Designing a nanobody against Ycf3

The target is photosystem I assembly protein Ycf3 from Microcystis aeruginosa: MAYLNRGVLYYHQQQEPDLALSDYNQAININPREAQAYANRGVLYYYRQEREKAIRDLRQAAELFRQQGDAFYEEIMKVLRELGAV

The starting binder is a nanobody: QVQLQESGGGLVQAGGSLRLSCAASGSSFVVIAEGWYRQAPGKQRELLASISLFGEPYYADSVKDRFTISRDNAKNTVYLQINSLKPEDTAVYYCNSEYINRDPQPEEYWGQGTQVTVSS

Folding the sequences together gives this model.
């Protein structure tokens, strides 16, 4: 949780994208079912123009949000549709 | 297309408070992040606060504890509450929105800015 709360994705991409990626990787290592960590990493990969990695992570986030009954499922599906990935 | 309209700036005494608003309008879009920046004359534009798609706020150290960002999704409006204002907070305050579309990179939009002037 602390790693998710440290940075707004935009801020980390602008200043320290490698540190942002490291934080998200560690959040996933601590809790592999933390949907928001995959979503944040997916958006970071999108900013870095790593489209395939972005879509992979966003799909994982969507599946976890769906399983958890989390309303953020709909927000991630909007992102996937805009990327042409649904 | 997204249009951003800032409001809420003005002249305020030191120690005072203002609430800045940034209303977004336009076509359907997915906003990744929204933020508030300021720029004083002759200085670089600096990020003050931002809020993620998931409502996670970030604050620059210089304004932490004095500024609060929030979002009203029903109104498509982002707010910046700026408290305990000092003369050095005098600047033009800009809101910024980034969103995803079919282009390879996110698109970024800026408002025209709202002036905040803090008198001693």
């Amino acid at each position: 949780m602390a790693y998710l709360n440290r940075g707004v994705l935009y801020y980390h991409q602008q200043q320290e994208p490698d540190l942002a990626l490291s934080d998200y990787n560690q959040a996933i290592n601590i809790n592999p079912r933390e949907a928001q960590a995959y979503a944040n990493r997916g958006v970071l990969y999108y900013y870095r123009q790593e489209r395939e990695k972005a879509i992979r992570d966003l799909r994982q986030a969507a599946e976890l949000f769906r399983q958890q009954g989390d309303a953020f499922y709909e927000e991630i599906m909007k992102v996937l549709r805009e990327l042409g990935a649904v | 297309q997204v249009q951003l309209q800032e409001s809420g700036g003005g002249l305020v005494q030191a120690g005072g408070s203002l609430r800045l608003s940034c209303a977004a309008s336009g076509s359907s879009f997915v906003v990744i992040a929204e933020g508030w920046y300021r720029q004083a004359p002759g200085k670089q534009r600096e990020l003050l606060a931002s809020i993620s798609l998931f409502g996670e706020p970030y604050y620059a150290d210089s304004v932490k504890d004095r500024f609060t960002i929030s979002r009203d999704n029903a109104k498509n409006t982002v707010y910046l509450q700026i408290n305990s204002l000092k003369p050095e907070d005098t600047a033009v305050y800009y809101c910024n929105s980034e969103y995803i579309n079919r282009d390879p990179q996110p698109e970024e939009y800026w408002g025209q800015g709202t002036q905040v002037t803090v008198s001693s």

The site is a largely helical surface. Residues are numbered sequentially along each chain, without an antibody numbering scheme. The nanobody's CDR1 loop lies against the target's Tyr46, Tyr47, Lys78 and Val79, CDR2 near Gln36 and Phe72, and CDR3 across Tyr46, Tyr47, Glu82 and Leu83. All structures and outcomes here are computed, and real binding may differ. Each mutant is made from, and compared with, the best design so far.

If the binder undergoes I32T+E98I+P104G, its complex is predicted to form less readily. Originally, binder Ile32 packs against the target's Tyr46 and Tyr47, Glu98 hydrogen-bonds to Tyr47, and Pro104 grazes Tyr46. The mutant has no reliable pose. Losing both a nonpolar contact and a hydrogen bond may explain this, but the swaps cannot be separated.

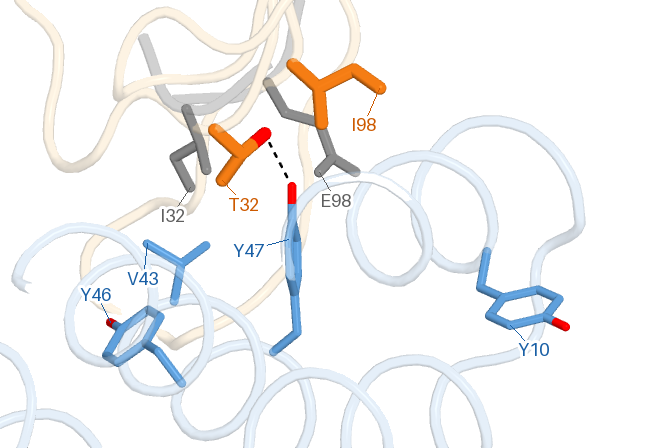
I32T and E98I near the target's Tyr46 and Tyr47, with old side chains gray, new ones orange and target residues blue. In every panel, a dashed line is a polar contact in that particular model; the discussion ignores those that don't recur across predictions.

Where S52D+E56Q+P104G is made, predicted affinity slips. Binder Ser52 has no stable contact to lose, while Glu56 hydrogen-bonds to the target's Gln36. The swaps move a negative charge within CDR2 and loosen CDR3, but with no trustworthy pose the cause stays open.

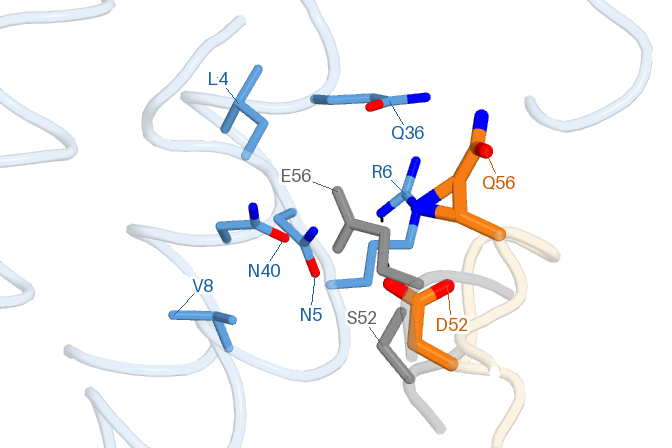
E56Q and S52D near the target's Asn5, Gln36 and Asn40.

Our model estimates that F29R boosts binding. Binder Phe29 makes no lasting contact, whereas arginine forms a salt bridge with the target's Glu82, a likely source of the gain. CDR3 also adjusts, gaining contact with the target's Leu83 and losing contacts with Tyr46 and Gln49. The swap is kept.

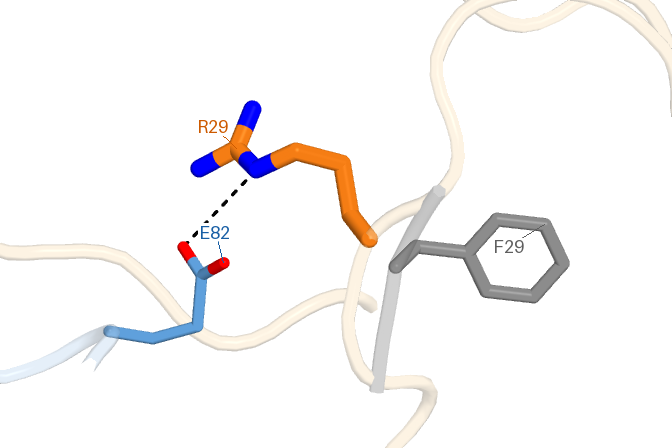
F29R beside the target's Glu82.

N101L in the binder is expected to lower affinity. Asn101 hydrogen-bonds to the target's Tyr46 through both backbone and side chain. Leucine has no polar side-chain group, and the mutant cannot be placed with confidence, suggesting that this position dislikes a purely nonpolar residue.

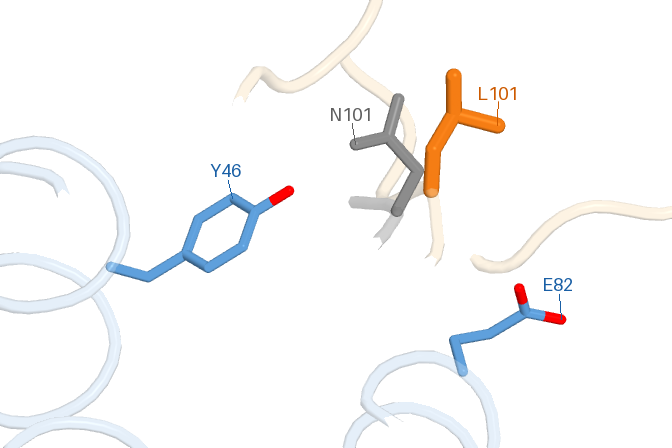
N101L near the target's Tyr46 and Glu82.

With Q105N, the complex is predicted to form about as readily. Binder Gln105 only brushes the target's Tyr46 and Gln49, and the shorter asparagine hydrogen-bonds to Gln49. Such a bond may do little more than replace one to water. The swap is not kept.

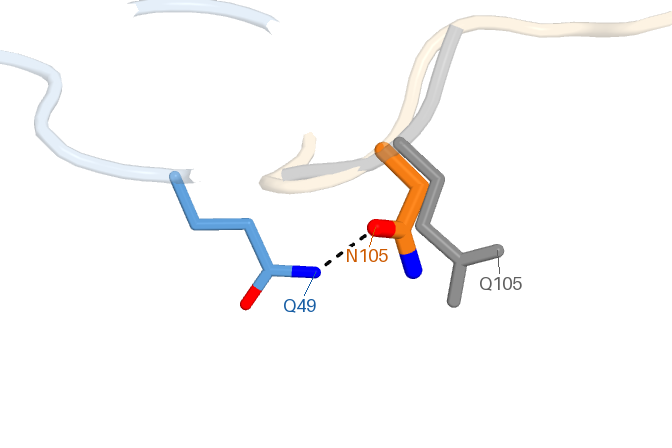
Q105N beside the target's Gln49.

Where A33L+E56D+N101R is made, computed affinity climbs. Binder Ala33 scarcely reaches the target's Tyr47, while the larger leucine packs against His12. Asp56 preserves the hydrogen bond to the target's Gln36, and Arg101 keeps only the backbone bond to Tyr46, so asparagine's side-chain bond appears dispensable. The added packing may help, although binder Arg102 now sits near the target's like-charged Arg51. All three swaps go forward.

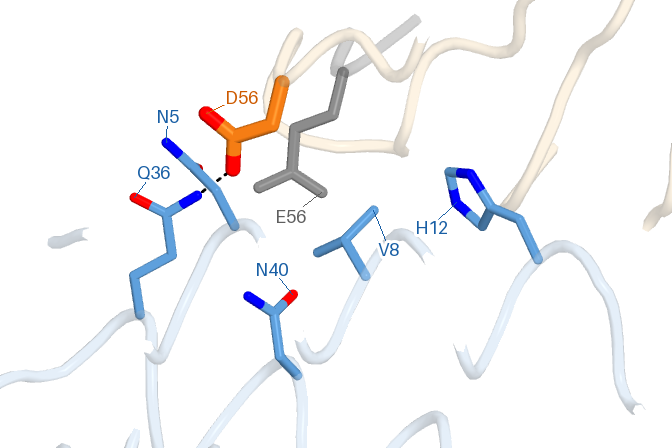
E56D near the target's Gln36 and Asn40.

The model estimates that V30L+D103E diminishes binding. Binder Val30 rests against the target's Lys78, and leucine shifts to Glu75 and Val79. Glu103 adds a backbone hydrogen bond to the target's Tyr46, where aspartate has no regular contact. These contacts do not explain the decline.

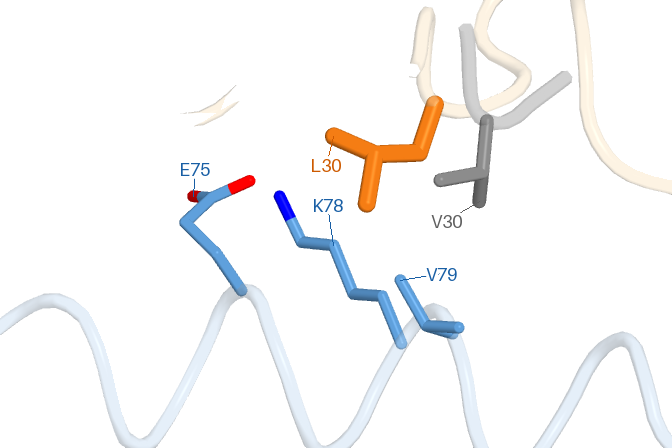
V30L among the target's Glu75, Lys78 and Val79.

I100T in the binder is expected to lower affinity sharply. Ile100 nestles among the target's Tyr46, Val79, Glu82 and Leu83, and with threonine no dependable pose emerges. A smaller, polar side chain probably covers this largely nonpolar patch poorly.

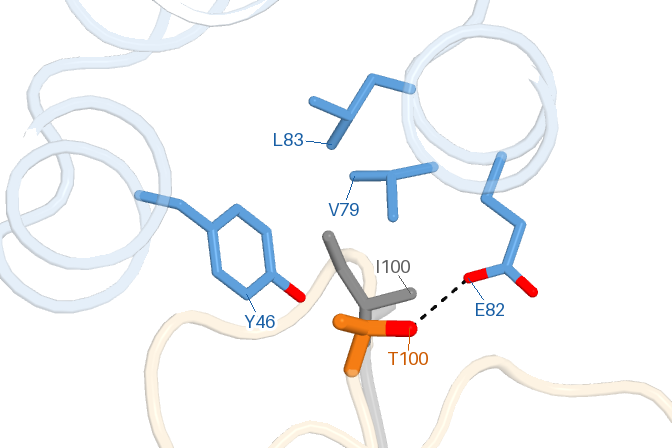
I100T among the target's Tyr46, Val79, Glu82 and Leu83.

If the binder undergoes S52L, its complex is predicted to form about as readily. Unlike serine, leucine packs against the target's Tyr11. Binder Leu33 also reaches Tyr11, and binder Tyr37 hydrogen-bonds to the target's His12. The extra contact brings no clear benefit, so Ser52 stays.

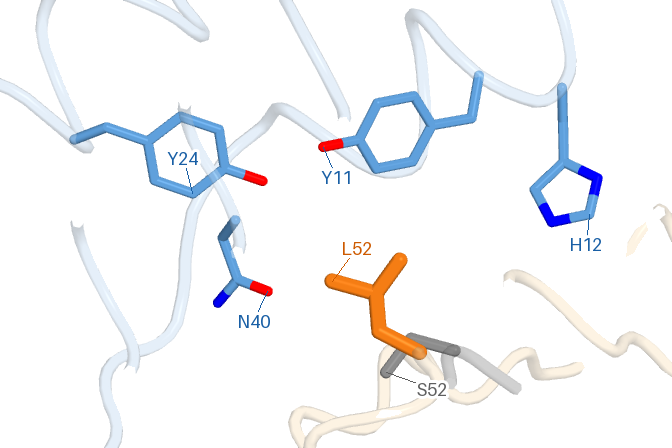
S52L near the target's Tyr11 and His12.

Where S52T+R102Y+P106G is made, modelled affinity slips. Binder Thr52 reaches the target's Tyr11 and His12, and Tyr102 replaces the charge repulsion with packing against Arg51, Leu83 and Gly84. However, glycine gives up most of Pro106's contact with the target's Tyr46 and Tyr47, and binder Ile100 loses the target's Val79. Losing proline's packing and rigidity may outweigh the gains.

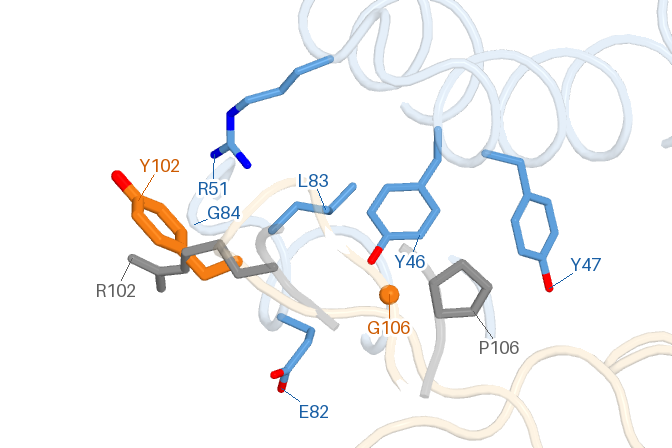
R102Y and P106G near the target's Tyr46, Tyr47, Arg51 and Leu83.

Our model estimates that L53I+P104G improves binding. Binder Leu53 only skims the target's Phe72, Glu75 and Val79, while isoleucine settles against the latter two. Gly104 trades proline's packing on the target's Gln49 for a backbone hydrogen bond. Binder Val30 and Ile32 also gain contact with Val79, so a closer fit there may contribute. Both swaps are kept, even though P104G appeared in two unfavorable combinations earlier.

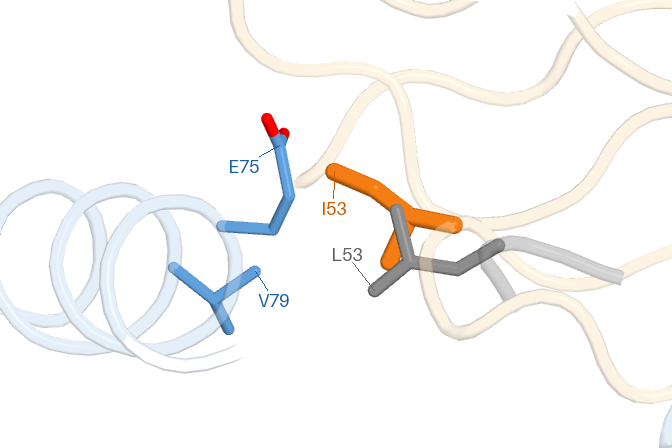
L53I beside the target's Glu75 and Val79.

F54Q+D56Y+G104N in the binder is expected to reduce affinity greatly. Phe54 fills a hydrophobic pocket lined by the target's Ala39, Val43, Leu58, Phe72 and Ile76. Glutamine retains only Phe72 of these, touching Gln36 and hydrogen-bonding to Asn40. Binder Tyr56 leaves the target's Asn40 for Met1, Leu4 and Gln36, and the backbone bond at binder position 104 moves from Gln49 to Tyr46. The vacated pocket is the likeliest cause, though it is not isolated.

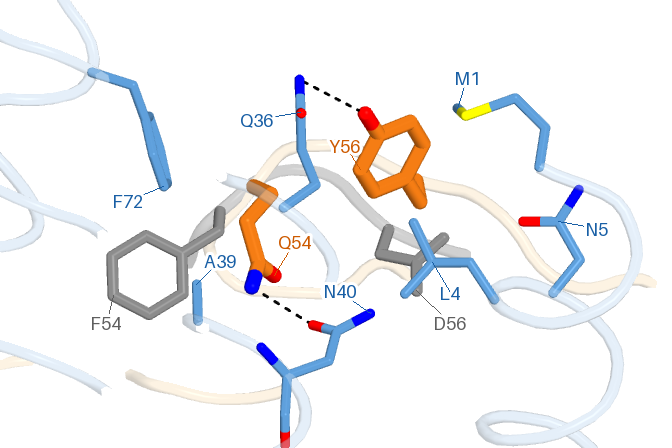
F54Q and D56Y near the target's Gln36, Ala39, Asn40 and Phe72.

With E34M+I100L+R102E, the complex is predicted to form more readily. Binder Leu100 keeps all of isoleucine's partners, and position 34 makes no consistent contact before or after. Glu102 forms a salt bridge with the target's Arg51, where arginine offered a backbone bond and a like charge. Binder Val30 also gains a backbone bond to the target's Glu82. The charge reversal looks helpful but cannot be credited alone. All three swaps carry forward.

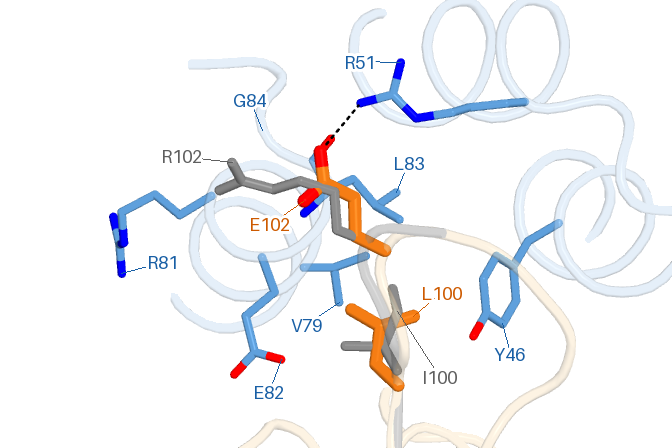
I100L and R102E near the target's Tyr46, Arg51, Val79 and Leu83.

Where P57A+Y58Q is made, predicted affinity rises. Alanine drops binder Pro57's faint contact with the target's Asn5 and Val8. Binder Tyr58 packs against the target's Leu9, and glutamine moves to Tyr10. Binder Glu102 also gains a backbone bond to the target's Arg51. These small shifts offer no clear explanation, and both swaps are retained.

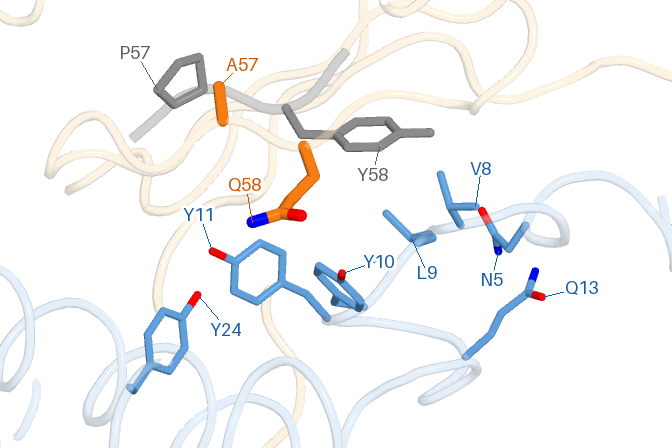
Y58Q and P57A near the target's Asn5, Val8, Leu9 and Tyr10.

The model estimates that F54L+E108L greatly diminishes binding. Binder Glu108 hardly meets the target's Asn5, whereas Phe54 occupies the pocket beside Phe72. No convincing pose remains. Leucine is hydrophobic but probably lacks the size and flat shape the pocket needs, although E108L may contribute.

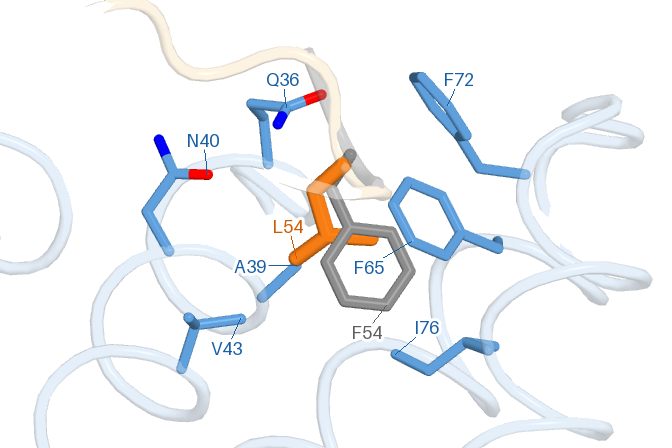
F54L laid onto the earlier design's pose, near the target's Ala39, Val43, Phe72 and Ile76.

R29Y in the binder is expected to lower affinity steeply. Arg29 by now has only glancing contact with the target's Glu82, yet tyrosine leaves the pose uncertain. That contact hardly explains so large a loss. Since both phenylalanine and tyrosine fare worse than arginine, positive charge near Glu82 may matter even without a steady salt bridge.

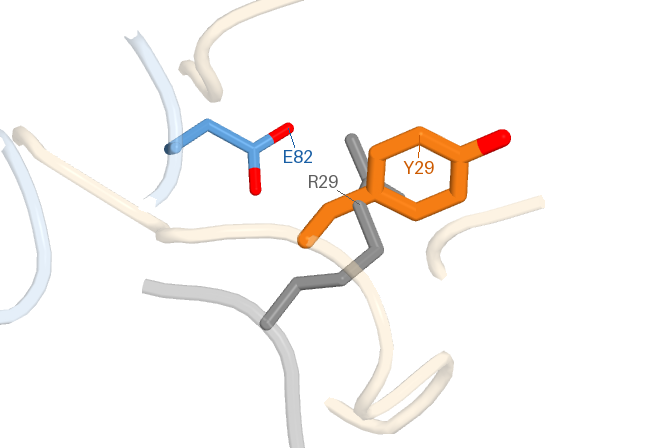
R29Y beside the target's Glu82.

If the binder undergoes M34Q+E102R+Q105N, its complex is predicted to form less readily. Binder position 34 still has no lasting target contact. Arg102 keeps glutamate's backbone bond to the target's Arg51 and packing against Leu83, and adds a bond to Glu82's backbone, but brings like charges together. Binder Asn105 hydrogen-bonds to the target's Gln49 where glutamine packed, and binder Val30 loses its bond to Glu82. Repulsion is one possible cause.

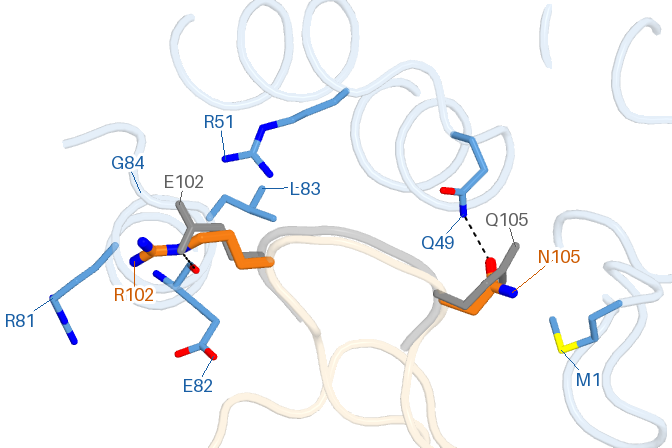
E102R and Q105N near the target's Gln49, Arg51, Glu82 and Leu83.

Where F54A+Y59M+E102D is made, computed affinity falls sharply. Binder Tyr59 has no regular target contact, and aspartate keeps Glu102's charge with less reach. Alanine removes the ring that fills the pocket by the target's Phe72, and the model finds no credible pose. This again points to Phe54, though it never changes alone.

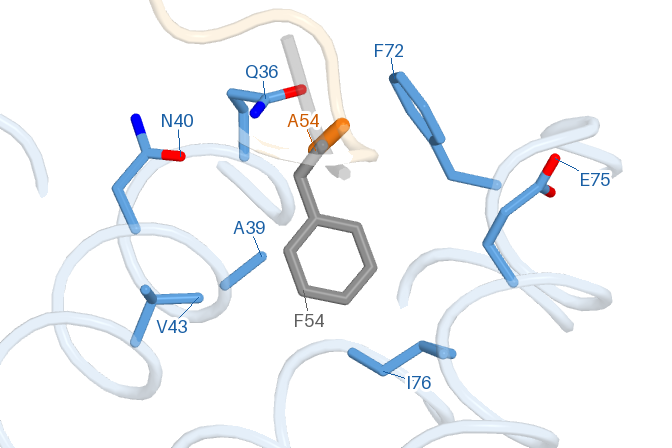
F54A laid onto the earlier design's pose, near the target's Ala39, Val43, Phe72 and Ile76.

Our model estimates that V31I+E102R+Q105N leaves binding about the same. Neither residue at binder position 31 steadily touches the target. Arg102 and Asn105 make the same contacts as they do alongside M34Q, including the close approach to the target's Arg51. Repulsion therefore seems an insufficient explanation for that earlier loss. Met34 may instead support the binder's own structure, unless V31I compensates here. The mutant is not adopted.

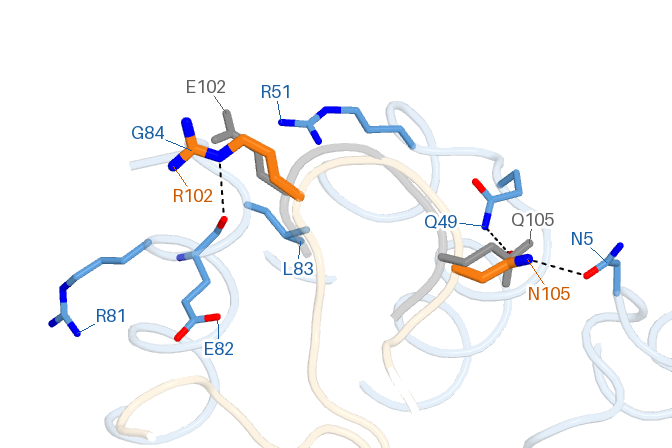
E102R and Q105N near the target's Gln49, Arg51, Glu82 and Leu83.

The best design overall carries F29R+A33L+E34M+L53I+E56D+P57A+Y58Q+I100L+N101R+R102E+P104G. It has a confidently modelled interface and is predicted to bind far better than the starting nanobody: QVQLQESGGGLVQAGGSLRLSCAASGSSRVVILMGWYRQAPGKQRELLASISIFGDAQYADSVKDRFTISRDNAKNTVYLQINSLKPEDTAVYYCNSEYLREDGQPEEYWGQGTQVTVSS

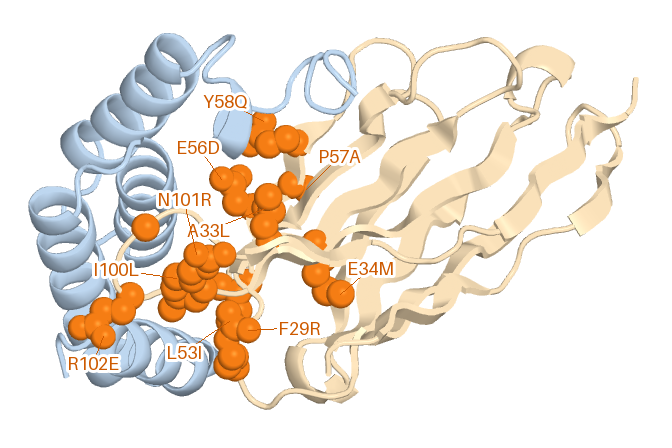
The final complex, with the target pale blue, the binder pale orange and side chains that differ from the start as orange spheres.

The predictions favor a binder with two hydrophobic anchors. Phenylalanine at binder position 54 fills the pocket formed by the target's Ala39, Val43, Leu58, Phe72 and Ile76, and leucine or isoleucine at 100 covers Tyr46, Val79 and Leu83. Around them, binder Ile32, Leu33 and Pro106 pack against the target's Tyr47, binder Glu98 hydrogen-bonds to it, and binder Ile53 rests against Glu75 and Val79.

Elsewhere on the binder, the predictions favor arginine at 29, near the target's Glu82, a polar residue such as arginine at 101, and tentatively methionine at 34. Positions 52, 102 and 105 appear more tolerant, and extra contacts there do not reliably help. The changes to avoid are smaller or polar residues at either anchor, an aromatic ring at 29, leucine at 101 and probably the loss of Pro106.